Nanobody substitutions against a Planctomycetota dihydroorotate dehydrogenase

The starting design is a 119-residue nanobody (VHH) that sits with all three CDR loops against its target, dihydroorotate dehydrogenase from Planctomycetota. All structures and binding outcomes here are computational estimates, and none has been measured.

Target sequence: MKSERVGMSQPLYKLLSKREWQQVLETQVLEGFGVDLVDGFIHLSTADQVKETARLYFSGREDLMLVSVDSSCLEDTLRWEESRAGALFPHVYGMIPMSAMLGAEKLPLGVGGEHEFAF

Starting design: QGQLVESGGGLVQPGGSLRLSCADAGSFSDDTRYAWYRQAPGKERELVARIIIGDRLIYADFVKGRFTISRDNAKSTLYLQMNSLKPEDTAMYYCARTDIYNGEVEEYWGQGTRVTVSA

Structure prediction before any mutation:
């Protein structure tokens, strides 16, 4: 039970392949994959943003994991920067330790061809 | 399309300037990543400058403010303005575009334009 603070940070999300998630499990840290390495920071999404991220960049993928991240663990490295369509997206300039991760779950592809989110 | 064509290279004296151009026959968008790389004889290819998501710019340390990367979306053209050129800038300069297809990063290269800086 967290007793020091009344409020909780909203989760942030990362889309990874199952293979990428397995690598994170082995190393106990997320250092970035794919475009993260090109841009020099780890791309995260809010709950409101992650559906469009999946649709635009991961369409049709059947091997996705949705990783939830506690943003309160990222205070020194998290920046909100303009990205897609000028909207502010959460970017992590550094690594994300396993201790910052709230969970990971399979993200199934639905009948309509879009990924099915619980939220 | 995915054809990149560099131009603007040439022979220049130390302290001089050149502007390299890269025409991209493909569609420009705010999400497209572009970079300039260079390769001197006998050396590995190295990043010079990159435009990443949100039009943020990354420069290699050796640039030290001498080069400016920019893009003109109306002309589908990427530029590298090179000032205060030094003999060590002599290299083949390559334009590169990074696309994301189905969660995978793919990078396309042009044929290069030669820059020679000599007294």
């Amino acid at each position: 039970m967290k007793s020091e603070r009344v409020g909780m940070s909203q989760p942030l999300y990362k889309l990874l392949s199952k293979r990428e998630w397995q690598q994170v499990l082995e190393t106990q840290v997320l250092e970035g994959f794919g475009v993260d390495l090109v841009d020099g920071f780890i791309h995260l999404s809010t709950a409101d943003q992650v559906k469009e991220t999946a649709r635009l960049y991961f369409s049709g993928r059947e091997d996705l994991m949705l990783v939830s991240v506690d943003s309160s663990c990222l205070e020194d490295t998290l920046r909100w920067e303009e990205s897609r369509a000028g909207a502010l997206f959460p970017h992590v300039y550094g690594m994300i330790p396993m201790s910052a991760m709230l969970g990971a779950e399979k993200l199934p592809l639905g009948v309509g061809g879009e990924h099915e989110f619980a939220f | 399309q995915g054809q990149l064509v560099e131009s603007g290279g040439g022979l220049v004296q130390p302290g001089g300037s050149l502007r390299l151009s890269c025409a991209d026959a493909g569609s420009f968008s705010d999400d497209t990543r572009y970079a300039w790389y260079r390769q001197a004889p006998g050396k590995e290819r190295e990043l010079v400058a990159r435009i990443i998501i949100g039009d943020r710019l990354i420069y290699a340390d050796f640039v030290k403010g001498r080069f400016t990367i920019s893009r003109d979306n109306a002309k589908s053209t990427l530029y590298l303005q090179m000032n205060s050129l030094k003999p060590e800038d002599t290299a083949m300069y390559y334009c590169a575009r990074t696309d994301i297809y189905n969660g995978e990063v793919e990078e396309y290269w042009g044929q290069g334009t030669r820059v020679t800086v000599s007294a």

Residues are numbered sequentially along each chain, not by an antibody scheme. In the binder's CDR1, Asp31 hydrogen-bonds to target Tyr57, and Arg33 forms a salt bridge with target Asp39. CDR2 lies across the target's helical Val38 and Asp39, its loop residue Phe41 and its strand from Glu81 to Ser83. CDR3 meets target Gly34, Val35, Tyr57 and Arg61. Substitutions are always in the binder, and each design is built on and compared with the best design so far.

1. Ile52→Leu, Ile53→Ser and Arg56→Phe change CDR2 together. Ile52 rests against target Asp39 and Ile53 against target Ser83, while Arg56 lies on target Phe41 and Glu81, salt-bridging the latter and hydrogen-bonding to the Glu82 backbone. If these substitutions are made, the binder is predicted to bind far worse. No reliable pose emerges. Losing the arginine's charge pairing is a plausible cause, but the three effects cannot be separated.

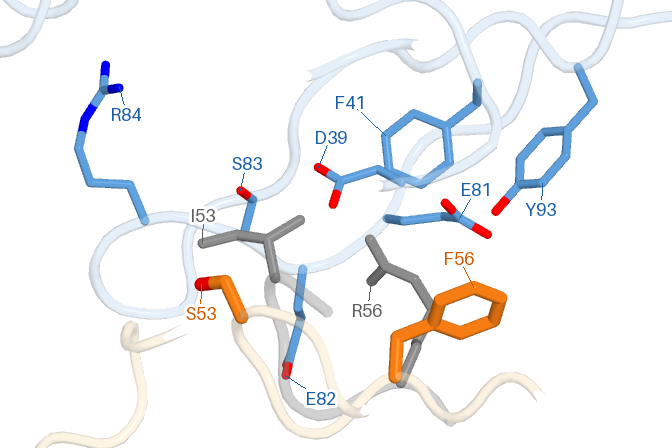
Arg56→Phe and Ile53→Ser laid onto the earlier pose near target Phe41, Glu81 and Ser83, with old side chains gray, new ones orange and target residues blue. In every panel, a dashed line is a polar contact in that particular model; the discussion ignores those that don't recur across predictions.

2. Gly103→Glu puts an acidic side chain in CDR3, where the glycine backbone hydrogen-bonds to the backbone of target Tyr57. With this substitution, predicted affinity falls sharply. The binder cannot be placed with confidence, perhaps because such a close backbone approach leaves little room for a long, charged side chain.

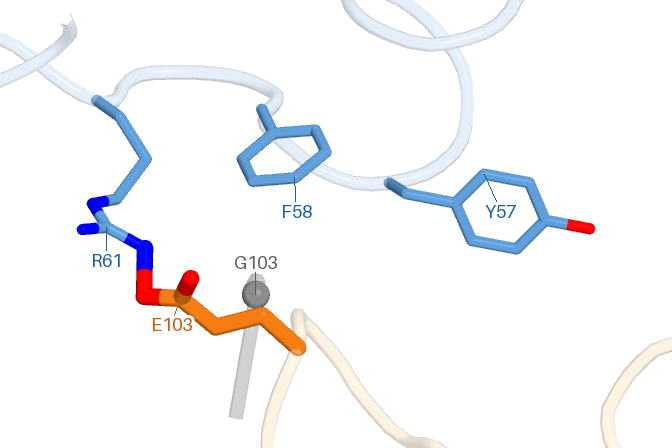
Gly103→Glu with target Tyr57, Phe58 and Arg61.

3. Gly103→Ala adds just a methyl group to the same backbone partner of target Tyr57. What this does to modelled binding is leave it about as it is. Alanine keeps the hydrogen bond and touches target Phe58. Elsewhere, binder Asp31 and Arg33 settle against target Tyr57 and Val38 respectively, and binder Asn102 bonds to the target Ser59 backbone. A methyl apparently fits, but the added contacts bring no clear gain, so glycine stays.

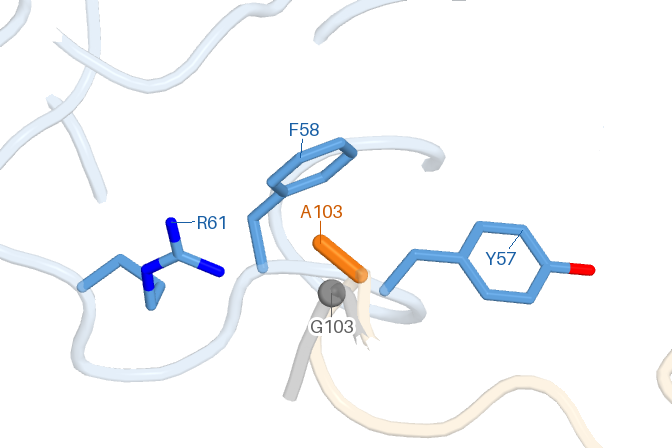
Gly103→Ala with target Tyr57, Phe58 and Arg61.

4. Asp31→Ile replaces the CDR1 residue that hydrogen-bonds to target Tyr57. In the prediction, this seems to hurt binding. The resulting pose is uncertain, but an isoleucine side chain cannot form hydrogen bonds, which suggests that the polar link matters.

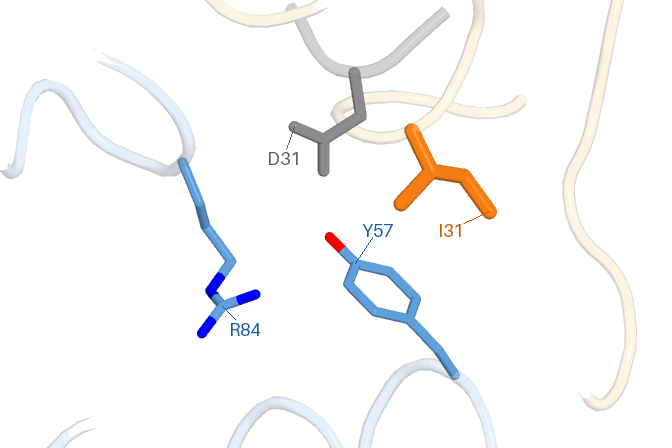
Asp31→Ile with target Tyr57 and Arg84.

5. Gly103→Leu places a bulky hydrophobic group at the backbone contact with target Tyr57. If it is made, the binder is expected to bind far worse. No dependable pose is found. Since alanine is tolerated while glutamate and leucine are not, size is a likelier limit here than charge.

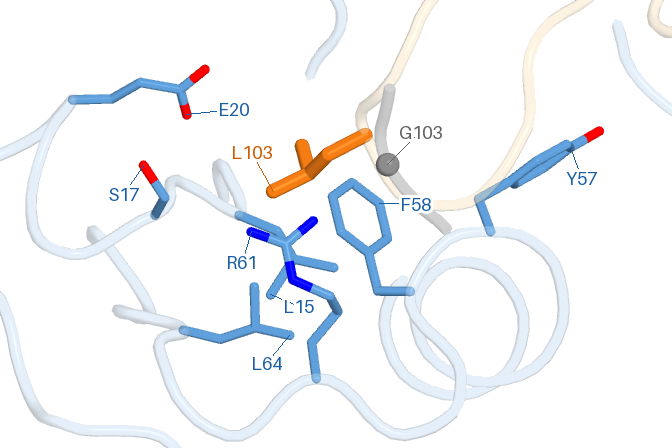
Gly103→Leu among target residues including Leu15, Tyr57, Phe58, Arg61 and Leu64.

6. Ile100→Pro alters a CDR3 residue that lies against target Val35 and Tyr57. With this substitution, affinity is predicted to increase, making this the best design so far. Proline stays on Tyr57, binder Asp31 now also presses against that tyrosine, and binder Arg33 gains contact with target Val35 and Val38. Proline's compact ring restricts the backbone, so it may steady the loop and let CDR1 sit closer.

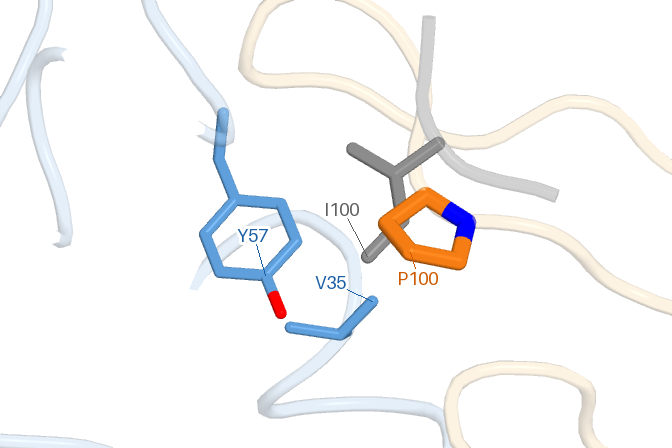
Ile100→Pro with target Val35 and Tyr57.

7. Gly54→Ala and Asp55→Gly in CDR2 come with Glu104→Gly in CDR3. Gly54 only grazes target Glu82, and the two acidic residues have no consistent target contact. Their combined effect is to strengthen predicted binding, and all three are carried forward. Ala54 rests on Glu82, Gly55 still has no steady partner, and Gly104 brushes target Val35. Binder Arg50 also gains a hydrogen bond to the target Val38 backbone. Closer packing could help, as could less negative charge near an acidic surface, but no single substitution can take the credit.

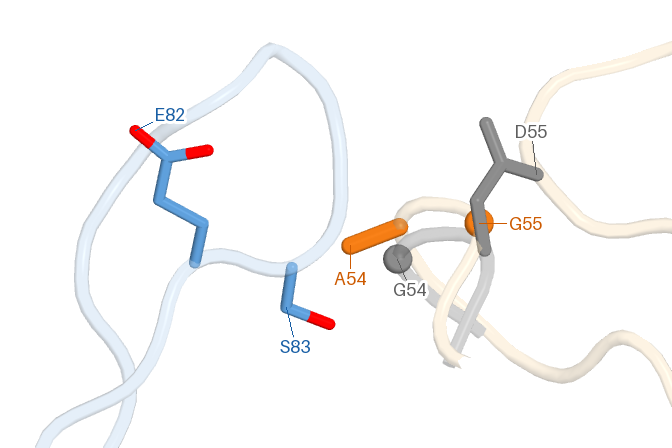
Gly54→Ala and Asp55→Gly with target Glu82 and Ser83.

8. Pro100→Phe replaces the proline, which by now contacts both target Val35 and Tyr57. This appears to hurt computed binding badly. Phenylalanine keeps both partners and reaches target Phe58, and binder Asn102 gains a backbone hydrogen bond with Tyr57, but binder Arg33 loses its contact with Val35. The contacts alone do not explain so large a drop. The bulky ring may shift its neighbours, or the loop may miss proline's restraint.

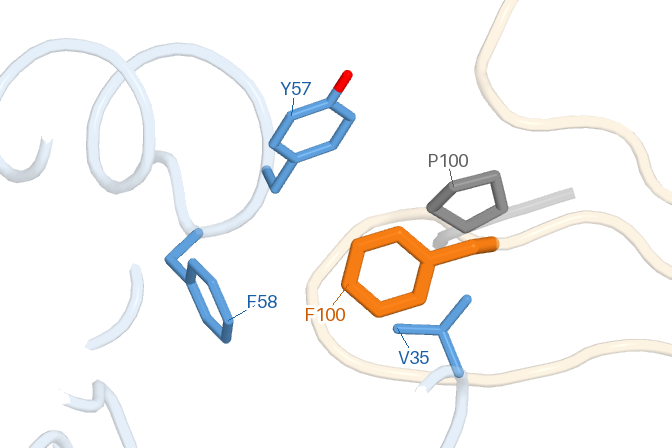
Pro100→Phe with target Val35, Tyr57 and Phe58.

9. Tyr34→Leu changes a CDR1 residue with no lasting target contact. If it is made, the binder is predicted to bind better, and Leu34 joins the best design so far. Leucine has no steady contact either, so the contacts offer no explanation. An indirect effect on the shape of CDR1, including the adjacent Arg33, is possible.

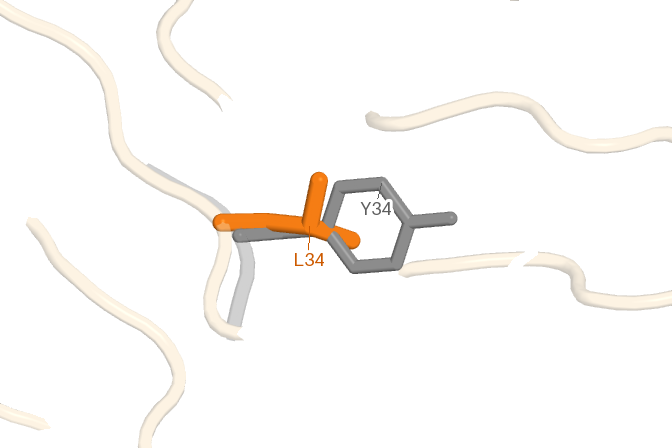
Tyr34→Leu, with no target residue close enough to be drawn.

10. Ile52→Val, Ala54→Gln and Arg56→Asp are made together in CDR2. Ile52 contacts target Asp39, Ala54 contacts target Glu82, and Arg56 pairs with target Glu81 and bonds to the Glu82 backbone. With these substitutions, affinity is expected to decrease greatly. The model gives no trustworthy placement. Aspartate at position 56 would turn a salt bridge into likely repulsion, though the other two changes may contribute.

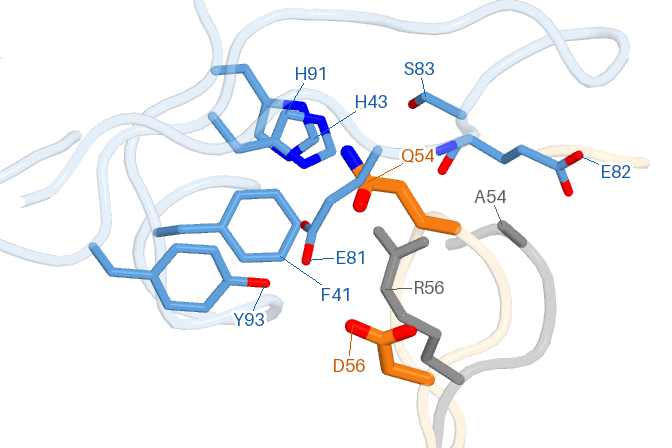
Arg56→Asp and Ala54→Gln laid onto the earlier pose near target Phe41, Glu81, Glu82 and Ser83.

11. Leu34→Phe, Ala54→Gly and Thr98→Ile change one residue in each CDR. Leu34 has no regular target partner, Ala54 rests on target Glu82, and Thr98 just reaches target Val38. What the set does to modelled binding is weaken it. Ile98 now sits against Val38 and Phe34 still lacks a partner, while Gly54 only skims Glu82. Binder Arg33 and Val105 lose their contacts with target Val35 and Gly34 respectively. The result fits the earlier gains with Ala54 and Leu34, but isolates none of the three changes.

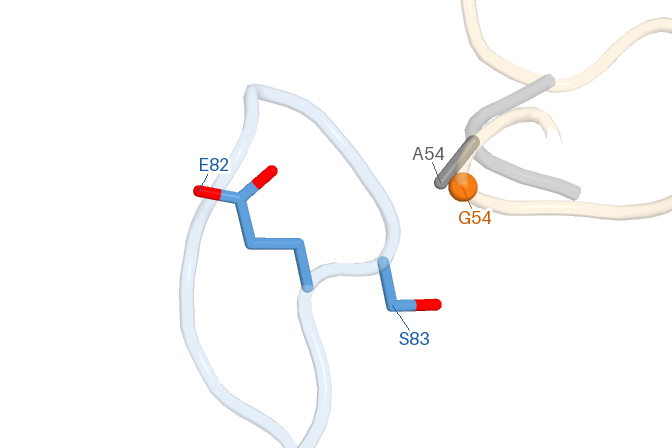
Ala54→Gly with target Glu82 and Ser83.

12. Asn102→Glu changes a CDR3 residue whose backbone hydrogen-bonds to target Arg61. In the prediction it seems binding-neutral, and asparagine is retained. Glutamate keeps the same bond and forms no salt bridge with the arginine. The side chain probably matters little because the contact runs through the main chain.

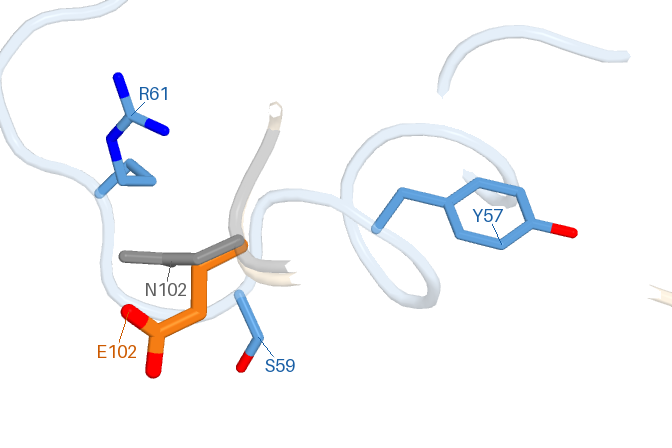
Asn102→Glu with target Tyr57, Ser59 and Arg61.

13. Asp31→Ile is made again, now in a design where the aspartate both hydrogen-bonds to target Tyr57 and lies against it. If it is made here, the binder is predicted to bind worse. Isoleucine keeps the packing but loses the hydrogen bond. Together with design 4, this suggests that hydrophobic contact cannot stand in for that bond.

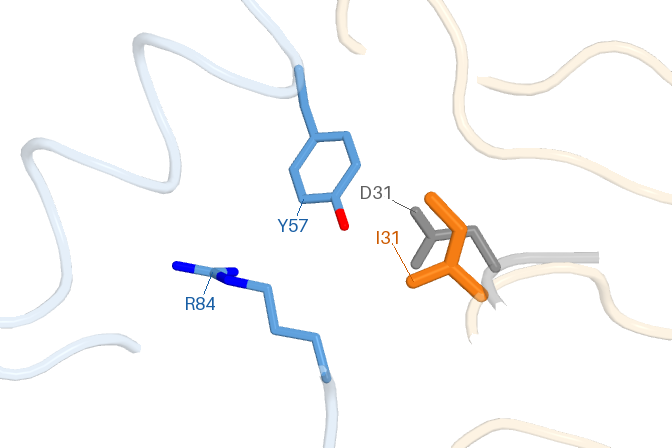
Asp31→Ile in the later design, with target Tyr57 and Arg84.

14. Asp31→Trp, Arg50→Met and Ile58→Phe span CDR1 and CDR2. Asp31 bonds to target Tyr57, Arg50 lies on target Val38 and bonds to its backbone, and Ile58 lightly touches target Val38 and Asp39. With all three in place, computed affinity drops steeply. No convincing pose remains. Trading hydrogen-bonding side chains for hydrophobic ones and adding aromatic bulk may both cost, in unknown shares.

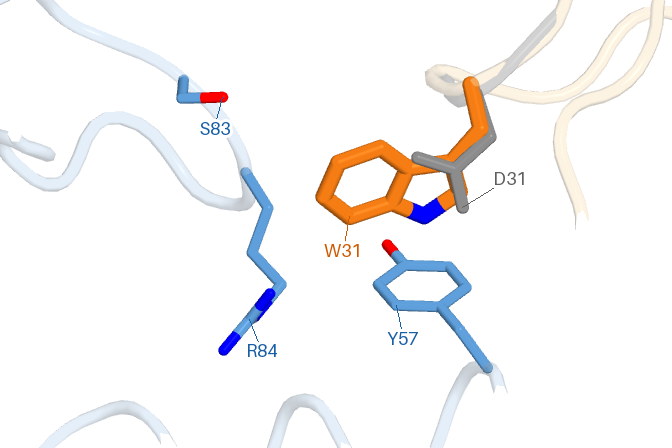
Asp31→Trp laid onto the earlier pose near target Tyr57, Ser83 and Arg84.

15. Ile53→Ser, this time alone, shortens the CDR2 side chain that rests on target Ser83. Its predicted effect is to weaken binding. Serine makes only glancing contact with target Asp39, Phe41, His43 and Ser83, and is probably too small to fill the space among them.

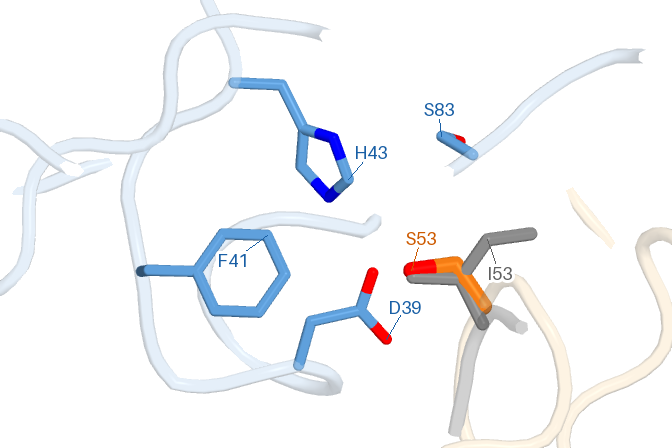
Ile53→Ser with target Asp39, Phe41, His43 and Ser83.

16. Ile53→Leu keeps the size of the side chain on target Ser83 but moves its branch point. This seems to hurt modelled binding. Leucine leans on target His43 instead of Ser83, and binder Ile52 picks up target Phe41. Taken with the serine result, this suggests that the site needs isoleucine's shape as well as its bulk.

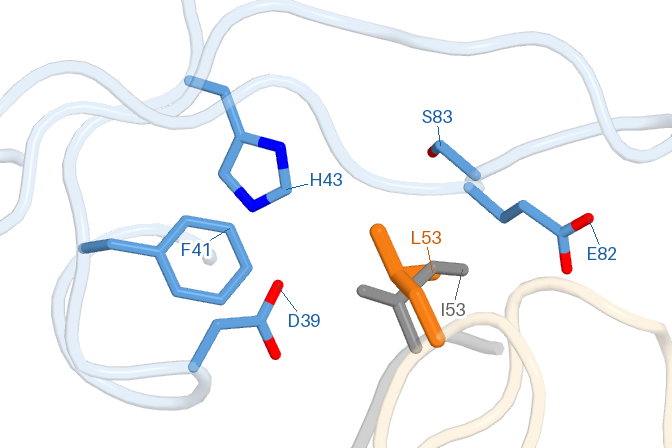
Ile53→Leu with target Asp39, Phe41, His43, Glu82 and Ser83.

The best design overall is design 9, which carries Tyr34→Leu, Gly54→Ala, Asp55→Gly, Ile100→Pro and Glu104→Gly. It is predicted to bind far better than the starting design, and its interface is modelled with confidence.

Final design: QGQLVESGGGLVQPGGSLRLSCADAGSFSDDTRLAWYRQAPGKERELVARIIIAGRLIYADFVKGRFTISRDNAKSTLYLQMNSLKPEDTAMYYCARTDPYNGGVEEYWGQGTRVTVSA

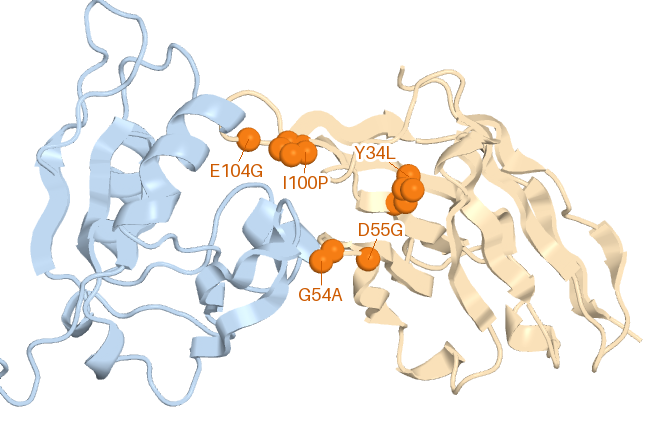
The whole final complex, with the target pale blue, the binder pale orange and the side chains that differ from the start as orange spheres.

Against this target, the predictions favor a binder that meets acidic residues with arginines: Arg33 pairs with target Asp39, and Arg56 with target Glu81. Binder Arg50 adds a hydrogen bond to the target Val38 backbone. The case for these arginines rests on their contacts and, for Arg50 and Arg56, on combined substitutions, since none is changed alone. Single substitutions support a hydrogen-bonding aspartate at binder position 31, facing target Tyr57, and isoleucine at 53, facing target Ser83. Binder Ile52, Ala54 and Val105 supply further packing.

In CDR3 the predictions favor compact residues beside target Tyr57: proline at 100 and glycine or alanine at 103. Binder position 102 works through its backbone and accepts asparagine or glutamate. Away from the main contacts, they favor leucine over tyrosine at binder position 34, and glycines at 55 and 104 when these come with Ala54. They argue against large side chains at 103, phenylalanine at 100, serine or leucine at 53, and hydrophobic or charge-reversed replacements for the binder's polar anchors.